# Shaping a nanobody against PqqD

A phenylalanine closes a helix just ahead of two lysines and a proline, setting an oily ring beside positive charge. It is a landmark of our site on the target, coenzyme PQQ synthesis protein D (PqqD) from Lachnobacterium bovis.

Target sequence: MFKKHKSSFNYVDYIPSHNPKYKWDKKEKDSNELVTIYIERKNLSDKFAQRFFKKPKVTNVDLDKFGSFVWLKVDGKKTIYEIGKEIKKEYGESVEPLYERLATFIEILRKNQFVKLEKSIKN

Starting nanobody: QVQLQESGGGLVQAGGSLRLSCAASGRTSRLKAVGWFRQAPGKEREFVTAIISFAGITNYADSVKGRFTISRDNAKNTAYLQMNSLKPEDTAVYYCAGNDKNKIPDFFEKAYWGQGTQVTVSS

In silico complex, binder last:
Amino acid sequence: MFKKHKSSFNYVDYIPSHNPKYKWDKKEKDSNELVTIYIERKNLSDKFAQRFFKKPKVTNVDLDKFGSFVWLKVDGKKTIYEIGKEIKKEYGESVEPLYERLATFIEILRKNQFVKLEKSIKN
Amino acid sequence: QVQLQESGGGLVQAGGSLRLSCAASGRTSRLKAVGWFRQAPGKEREFVTAIISFAGITNYADSVKGRFTISRDNAKNTAYLQMNSLKPEDTAVYYCAGNDKNKIPDFFEKAYWGQGTQVTVSS
Repeated sequence: MFKKHKSSFNYVDYIPSHNPKYKWDKKEKDSNELVTIYIERKNLSDKFAQRFFKKPKVTNVDLDKFGSFVWLKVDGKKTIYEIGKEIKKEYGESVEPLYERLATFIEILRKNQFVKLEKSIKN
Repeated sequence: QVQLQESGGGLVQAGGSLRLSCAASGRTSRLKAVGWFRQAPGKEREFVTAIISFAGITNYADSVKGRFTISRDNAKNTAYLQMNSLKPEDTAVYYCAGNDKNKIPDFFEKAYWGQGTQVTVSS
């Protein structure tokens, strides 16, 4: 029997959700909704660094058109695969290679703790 | 093992525009993020803007948001800083910095640095 396939999830089967630690908003610009994520360094190590260096480290992160579209589709319910289908429906062939771009972007968001990934329930 | 070369600095009247370039050479595939810092006389080097390699994730200091735009030309391994509506307070040496991590940078502590280009904005 084949235990490795049972225990392995394809990356696109994960369900991303926004990390509530990071506030964000969207604004319309040139007929596009563009997302900004706000980073405030209030954890213990950030407060220590701010005190010693006396420099505020509040940082805004702006997403481009593609990243903003993806961010707005992340809802804690859809898998990465399902998000990809919505992107392809909106952008068609102009977004290829779609799943390579999407997976890379989501992984960047995960590494920066902007999103969390959860396994989908499947039998 | 990545080398960065800035160009495009100079003298400009208040309200004017300049475009800085940062050409990368060497192992440019390791260059995941590119940003700009600046240092005015007698002040510490401060963050201006950065772009993370894939999907155009950008970050701007509040003092330049809306006036400055970072972009990349992947074919030329070159990042650009378009500076509009320049003010005397923008006078500084501008440094290009690069990082080999896909993280949203609030520090470029282990960055590759260029040698800098002078921007002077007269009133």

All structures and shifts in binding here come from computation, not experiment. Each design is built from, and compared with, the best so far, called the reference. Numbering is sequential along each chain, and CDR1 to CDR3 are the binder's variable loops.

## 1. Position 106

Swapping aspartate 106 to serine in CDR3 is expected to give a weaker binder. A negative charge is removed, but neither the starting nanobody nor this design is placed reliably on the target, so contacts cannot say why.

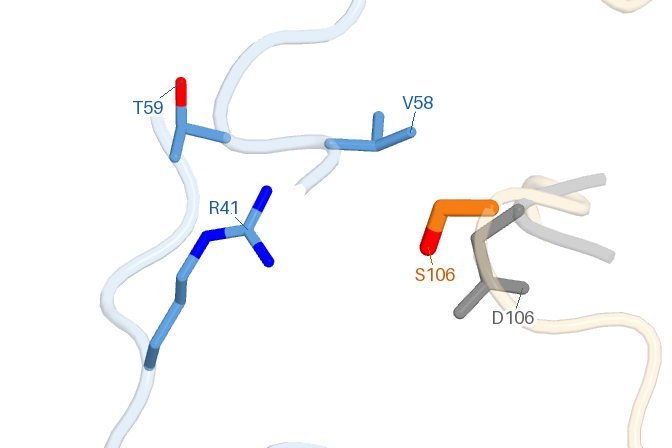
Aspartate 106 (gray) to serine (orange), with target Arg41, Val58 and Thr59 in blue. Dashes in these pictures mark polar contacts in a single prediction; some don't hold up in repeat predictions, and the text doesn't count them.

## 2. Position 56

With glycine 56 to aspartate in CDR2, the design is expected to be a weaker binder. The swap adds charge and restricts a flexible backbone, though with the binding geometry unsettled, either explanation is a guess.

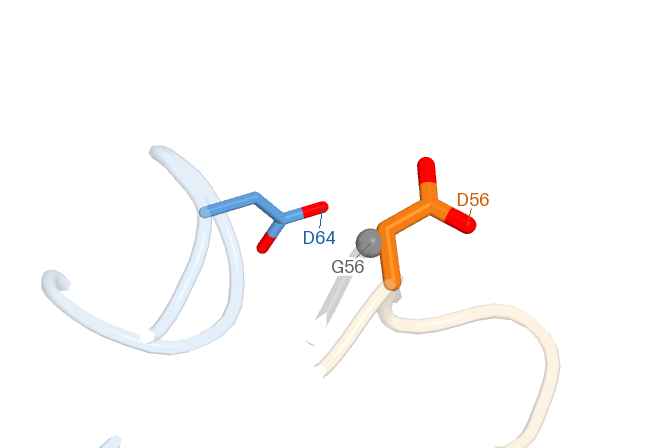
Glycine 56 to aspartate, with target Asp64.

## 3. Position 102

Asparagine 102 to lysine, in CDR3, is expected to make a weaker binder. A short neutral amide becomes a long positive side chain, and the nanobody still has no dependable placement.

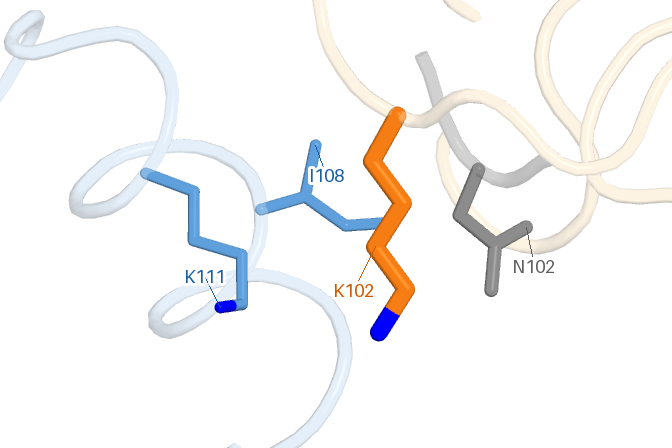
Asparagine 102 to lysine, with target Ile108 and Lys111.

## 4. Position 102

Changing asparagine 102 to valine is also expected to yield a weaker binder. Valine's branched side chain cannot form hydrogen bonds, but the complex is too uncertain to show whether that matters.

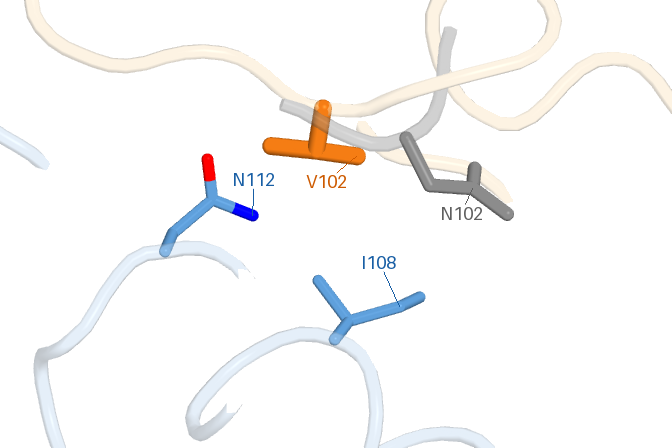
Asparagine 102 to valine, with target Ile108 and Asn112.

## 5. Positions 55 and 57

This design pairs alanine 55 to asparagine with isoleucine 57 to valine, and is expected to be a weaker binder. No trustworthy contacts help separate the two CDR2 swaps.

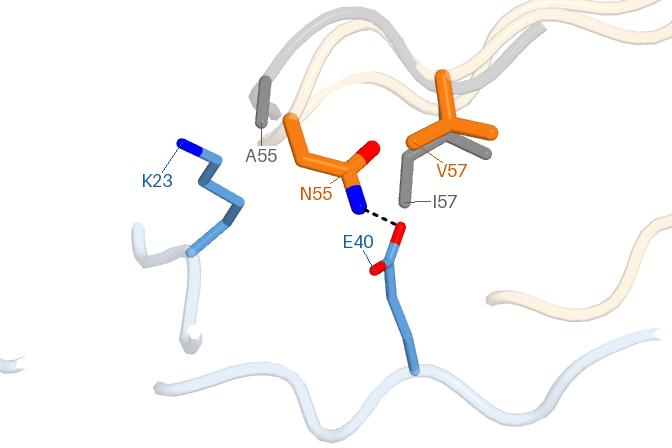
Alanine 55 to asparagine and isoleucine 57 to valine, with target Lys23 and Glu40 and the old binder overlaid on the new pose.

## 6. Position 57

Alone, isoleucine 57 to valine is expected to produce a weaker binder. Trimming one carbon is therefore unfavorable even with binder Ala55 intact, although the docking remains unresolved.

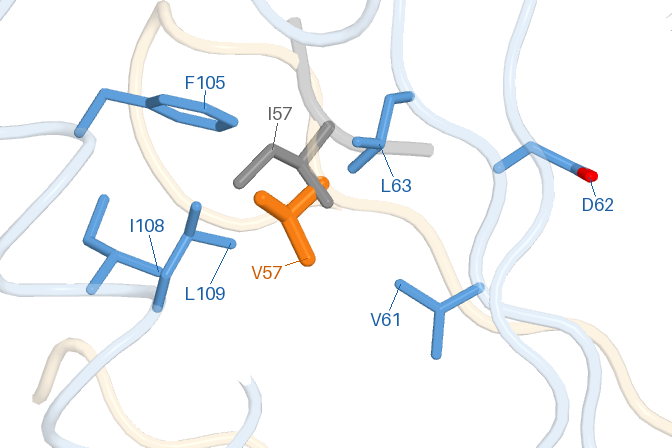
Isoleucine 57 to valine, with target residues including Leu63 and Phe105.

## 7. Positions 54 and 55

From phenylalanine 54 to tryptophan plus alanine 55 to serine, a weaker binder is expected. CDR2 gains a larger ring and a hydroxyl without finding a definite seat, and neither swap can be singled out.

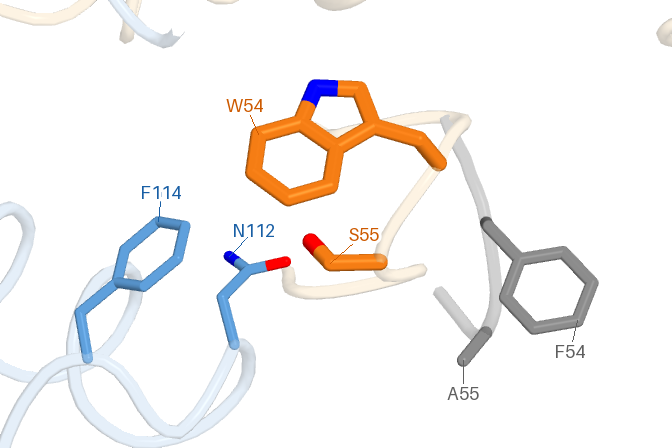
Phenylalanine 54 to tryptophan and alanine 55 to serine, with target Asn112 and Phe114 and the old binder overlaid on the new pose.

## 8. Positions 54 and 56

Combining phenylalanine 54 to tryptophan with glycine 56 to asparagine is expected to give a comparable binder. Its placement is unreliable, and the starting nanobody remains the reference.

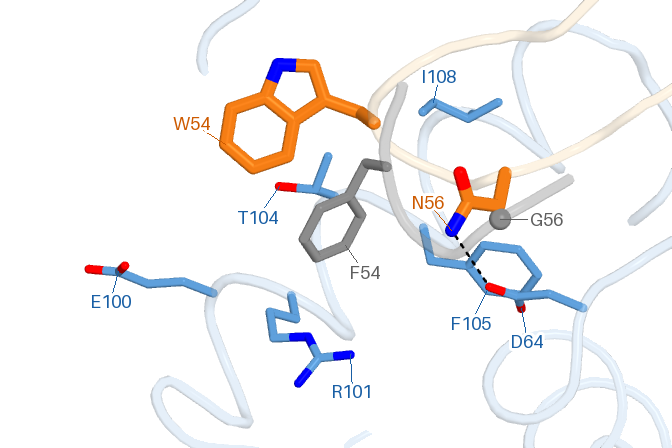
Phenylalanine 54 to tryptophan and glycine 56 to asparagine, with target residues including Asp64, Thr104 and Ile108.

## 9. Position 56

With only glycine 56 to asparagine, the design is expected to be a far stronger binder, and it becomes the reference. The complex is now well defined, with binder Asn56 resting against target Asp64 and hydrogen bonding to it.

An amide can donate a hydrogen bond to a carboxylate, whereas aspartate would be repelled, which plausibly explains design 2. The comparison with design 8 also suggests that tryptophan at binder position 54 cancels this gain.

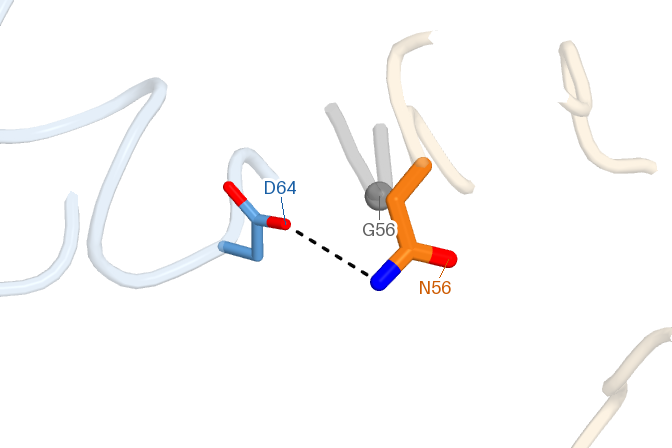
Glycine 56 to asparagine, with target Asp64.

## 10. Position 57

Swapping isoleucine 57 to phenylalanine is expected to give a far weaker binder. In the reference, Ile57 nestles against target Leu63 and Phe105; with the ring, reliable placement is lost. Since the smaller valine also fares poorly, this hydrophobic patch probably selects for size and shape.

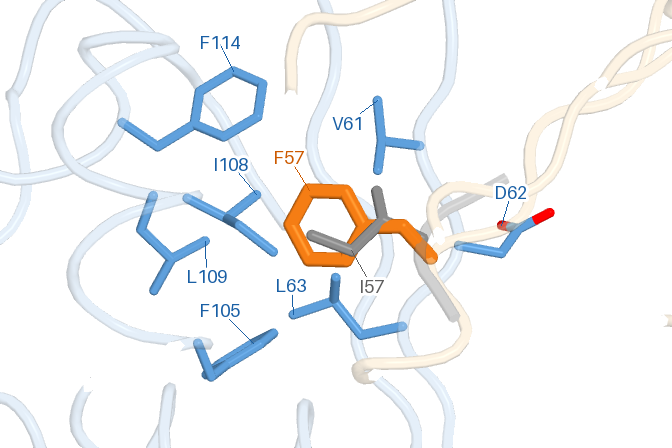
Isoleucine 57 to phenylalanine, with target residues including Leu63, Phe105 and Leu109.

## 11. Position 102

Asparagine 102 to tyrosine is expected to make a much weaker binder. Both residues touch target Ile108 and hydrogen bond through their backbone to target Asn112. However, binder Ala55 loses its own contact with that isoleucine, so the bulky ring may disturb the neighboring loop's fit.

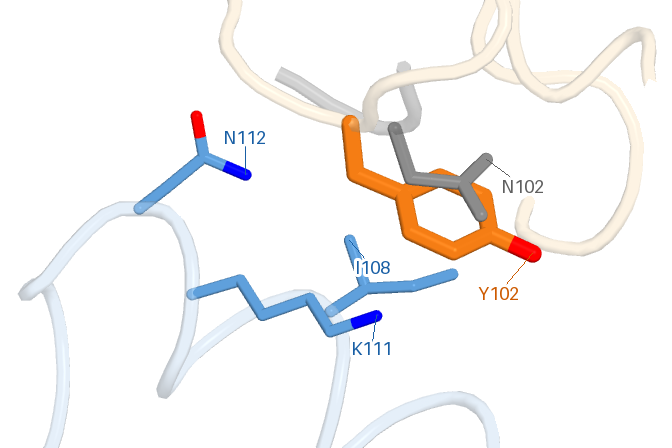
Asparagine 102 to tyrosine, with target Ile108, Lys111 and Asn112.

## 12. Positions 102 and 108

Together, asparagine 102 to aspartate and phenylalanine 108 to glutamate are expected to yield a far weaker binder. Binder Asp102 keeps the asparagine's contacts and adds a salt bridge to target Lys111, while binder Phe47 gains contact with target Pro56. Binder Phe108 only grazes target Lys55, and its replacement has no lasting partner.

These contacts do not explain the loss, a reminder that a new salt bridge guarantees nothing.

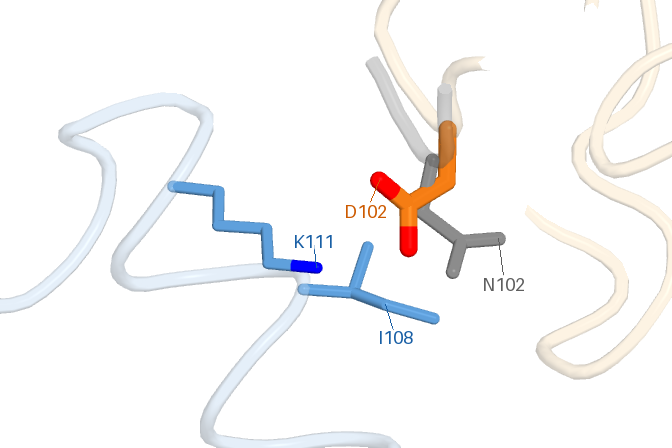
Asparagine 102 to aspartate, with target Ile108 and Lys111.

## 13. Position 58

With threonine 58 to lysine in CDR2, a far stronger binder is expected, and Lys58 joins Asn56 in the reference. Old and new residues make the same backbone-to-backbone hydrogen bond with target Asp62.

The gains appear elsewhere: binder Phe47 meets target Thr59, and binder Asn59 hydrogen bonds to that threonine and leans on target Val61. Lysine may help the loop settle along this strand, perhaps aided by attraction to the aspartate, although it shows no salt bridge.

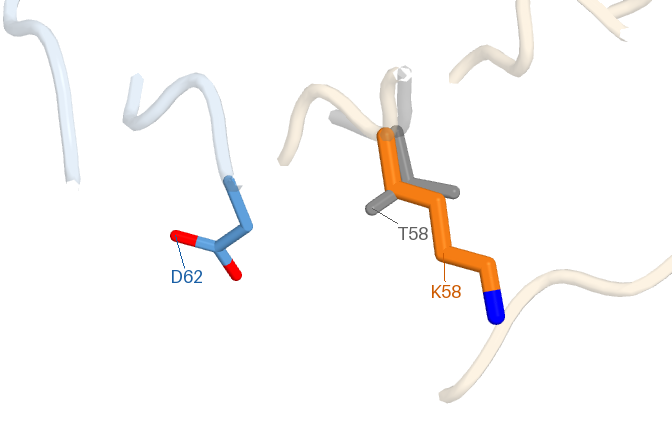
Threonine 58 to lysine, with target Asp62.

## 14. Position 30

Changing arginine 30 to threonine in CDR1 is expected to produce a much weaker binder. Binder Arg30 has no persistent contact with the target, yet the complex becomes uncertain without it. Contacts offer no explanation, though an indirect role in loop shape is possible.

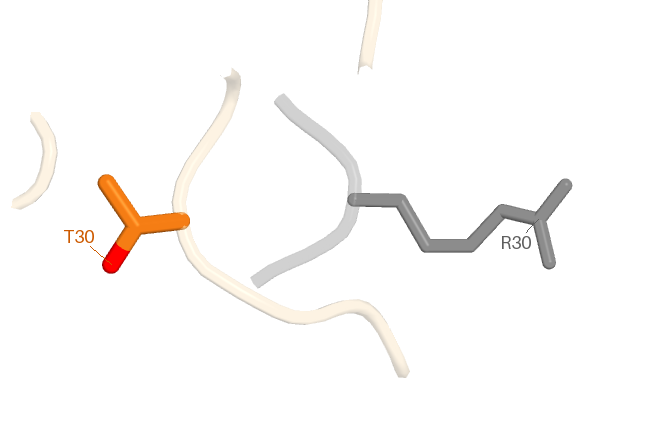
Arginine 30 to threonine, overlaid on the earlier design's pose, with no target residue near enough to draw.

## 15. Position 55

The design carrying alanine 55 to isoleucine is expected to be a far weaker binder. The methyl group of binder Ala55 tucks against Phe105 and Ile108 on a target helix, whereas the new design has no settled placement. Isoleucine is hydrophobic too, so the likely problem is lack of room.

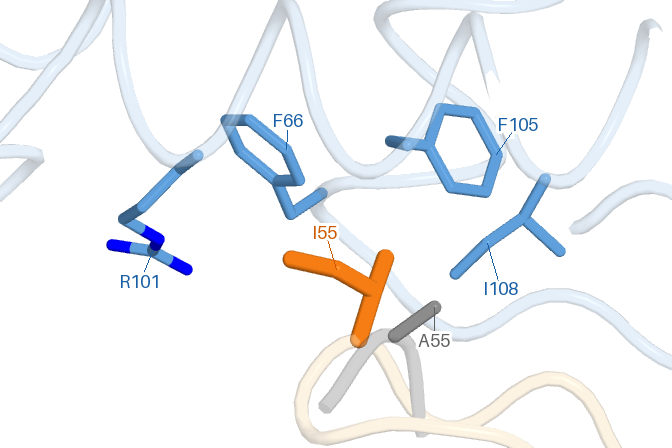
Alanine 55 to isoleucine, with target Phe66, Arg101, Phe105 and Ile108.

## 16. Positions 59 and 108

Together, asparagine 59 to tyrosine and phenylalanine 108 to glutamate are expected to give a stronger binder, and both enter the reference. Binder Asn59 touches target Val61 and hydrogen bonds to the target's Thr59 and Asn60 backbone. Tyrosine trades those bonds for one to target Asn112 and lies against target Ile39, Thr59, Val61 and Phe114.

Binder Glu108 now contacts target Phe53 and forms a salt bridge with target Lys55. Elsewhere, binder Asp62 gains contact with target Val58, while binder Phe47 leaves target Thr59. Both the broader packing and the charge pair could help, but neither swap is tested alone.

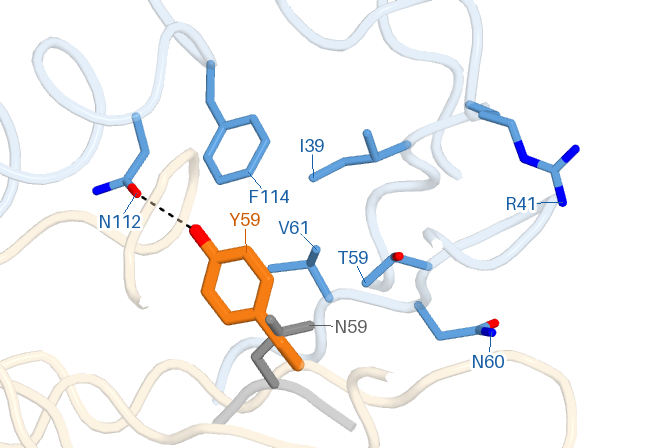
Asparagine 59 to tyrosine, with target residues including Ile39, Val61, Asn112 and Phe114.

## 17. Positions 55 and 102

From alanine 55 to lysine plus asparagine 102 to aspartate, a far weaker binder is expected. Both original residues touch target Ile108, and the new design cannot be placed with confidence. A long charged side chain probably suits alanine's hydrophobic niche poorly, but the aspartate, also present in design 12, may contribute.

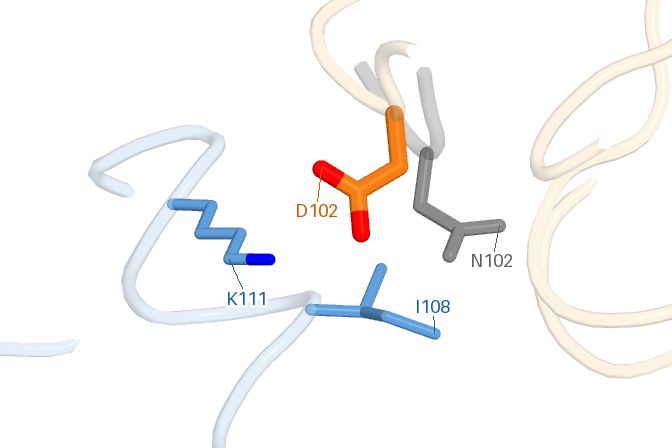
Asparagine 102 to aspartate, with target Ile108 and Lys111.

## 18. Position 106

Swapping aspartate 106 to glutamate is expected to leave a similarly strong binder, so the reference stands. Neither residue holds a steady contact with the target. Glutamate preserves the charge that serine removes in design 1, which may explain why it is tolerated.

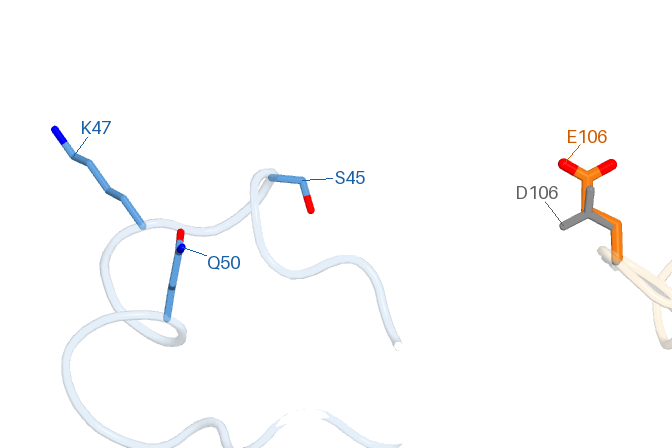
Aspartate 106 to glutamate, with target Ser45, Lys47 and Gln50.

## What PqqD wants from a binder

Design 16 is the best overall and is expected to be a far stronger binder than the start. It carries glycine 56 to asparagine, threonine 58 to lysine, asparagine 59 to tyrosine and phenylalanine 108 to glutamate, and its interface is modelled with confidence.

Final sequence: QVQLQESGGGLVQAGGSLRLSCAASGRTSRLKAVGWFRQAPGKEREFVTAIISFANIKYYADSVKGRFTISRDNAKNTAYLQMNSLKPEDTAVYYCAGNDKNKIPDFEEKAYWGQGTQVTVSS

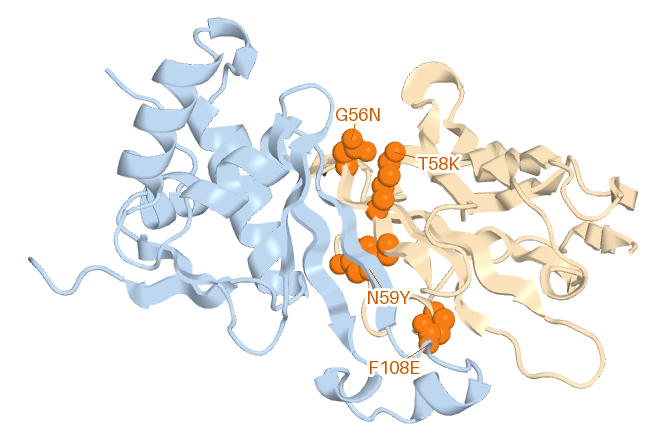
The whole final complex, with the target pale blue, the binder pale orange and side chains changed from the start as orange spheres.

The predictions favor an interface centered on CDR2. Binder Ile52, Phe54, Ala55 and Ile57 cover the target patch formed by Leu63, Thr104, Phe105 and Ile108, with a small side chain preferred at 55 and isoleucine's shape at 57. The loop does best with a neutral amide at 56 facing target Asp64, and with lysine at 58. Tyrosine at binder position 59 is favored jointly with glutamate at 108.

Around this core, the backbones of binder Lys58, Tyr60 and Asp62 pair with the target strand at Asp62, Asn60 and Val58, respectively, and binder Lys65 forms a salt bridge with target Asp62. Framework residues Phe37, Arg45 and Trp113 join binder Glu108 around the landmark ring, target Phe53. Binder Asn102 and Ile104 offer backbone hydrogen bonds to target Asn112.

On the binder, the predictions argue against extra bulk at 54 or 55, resizing Ile57, an acid at 56 and replacing Asn102. They also favor keeping Arg30 and an acidic residue at 106, even though neither steadily touches the target.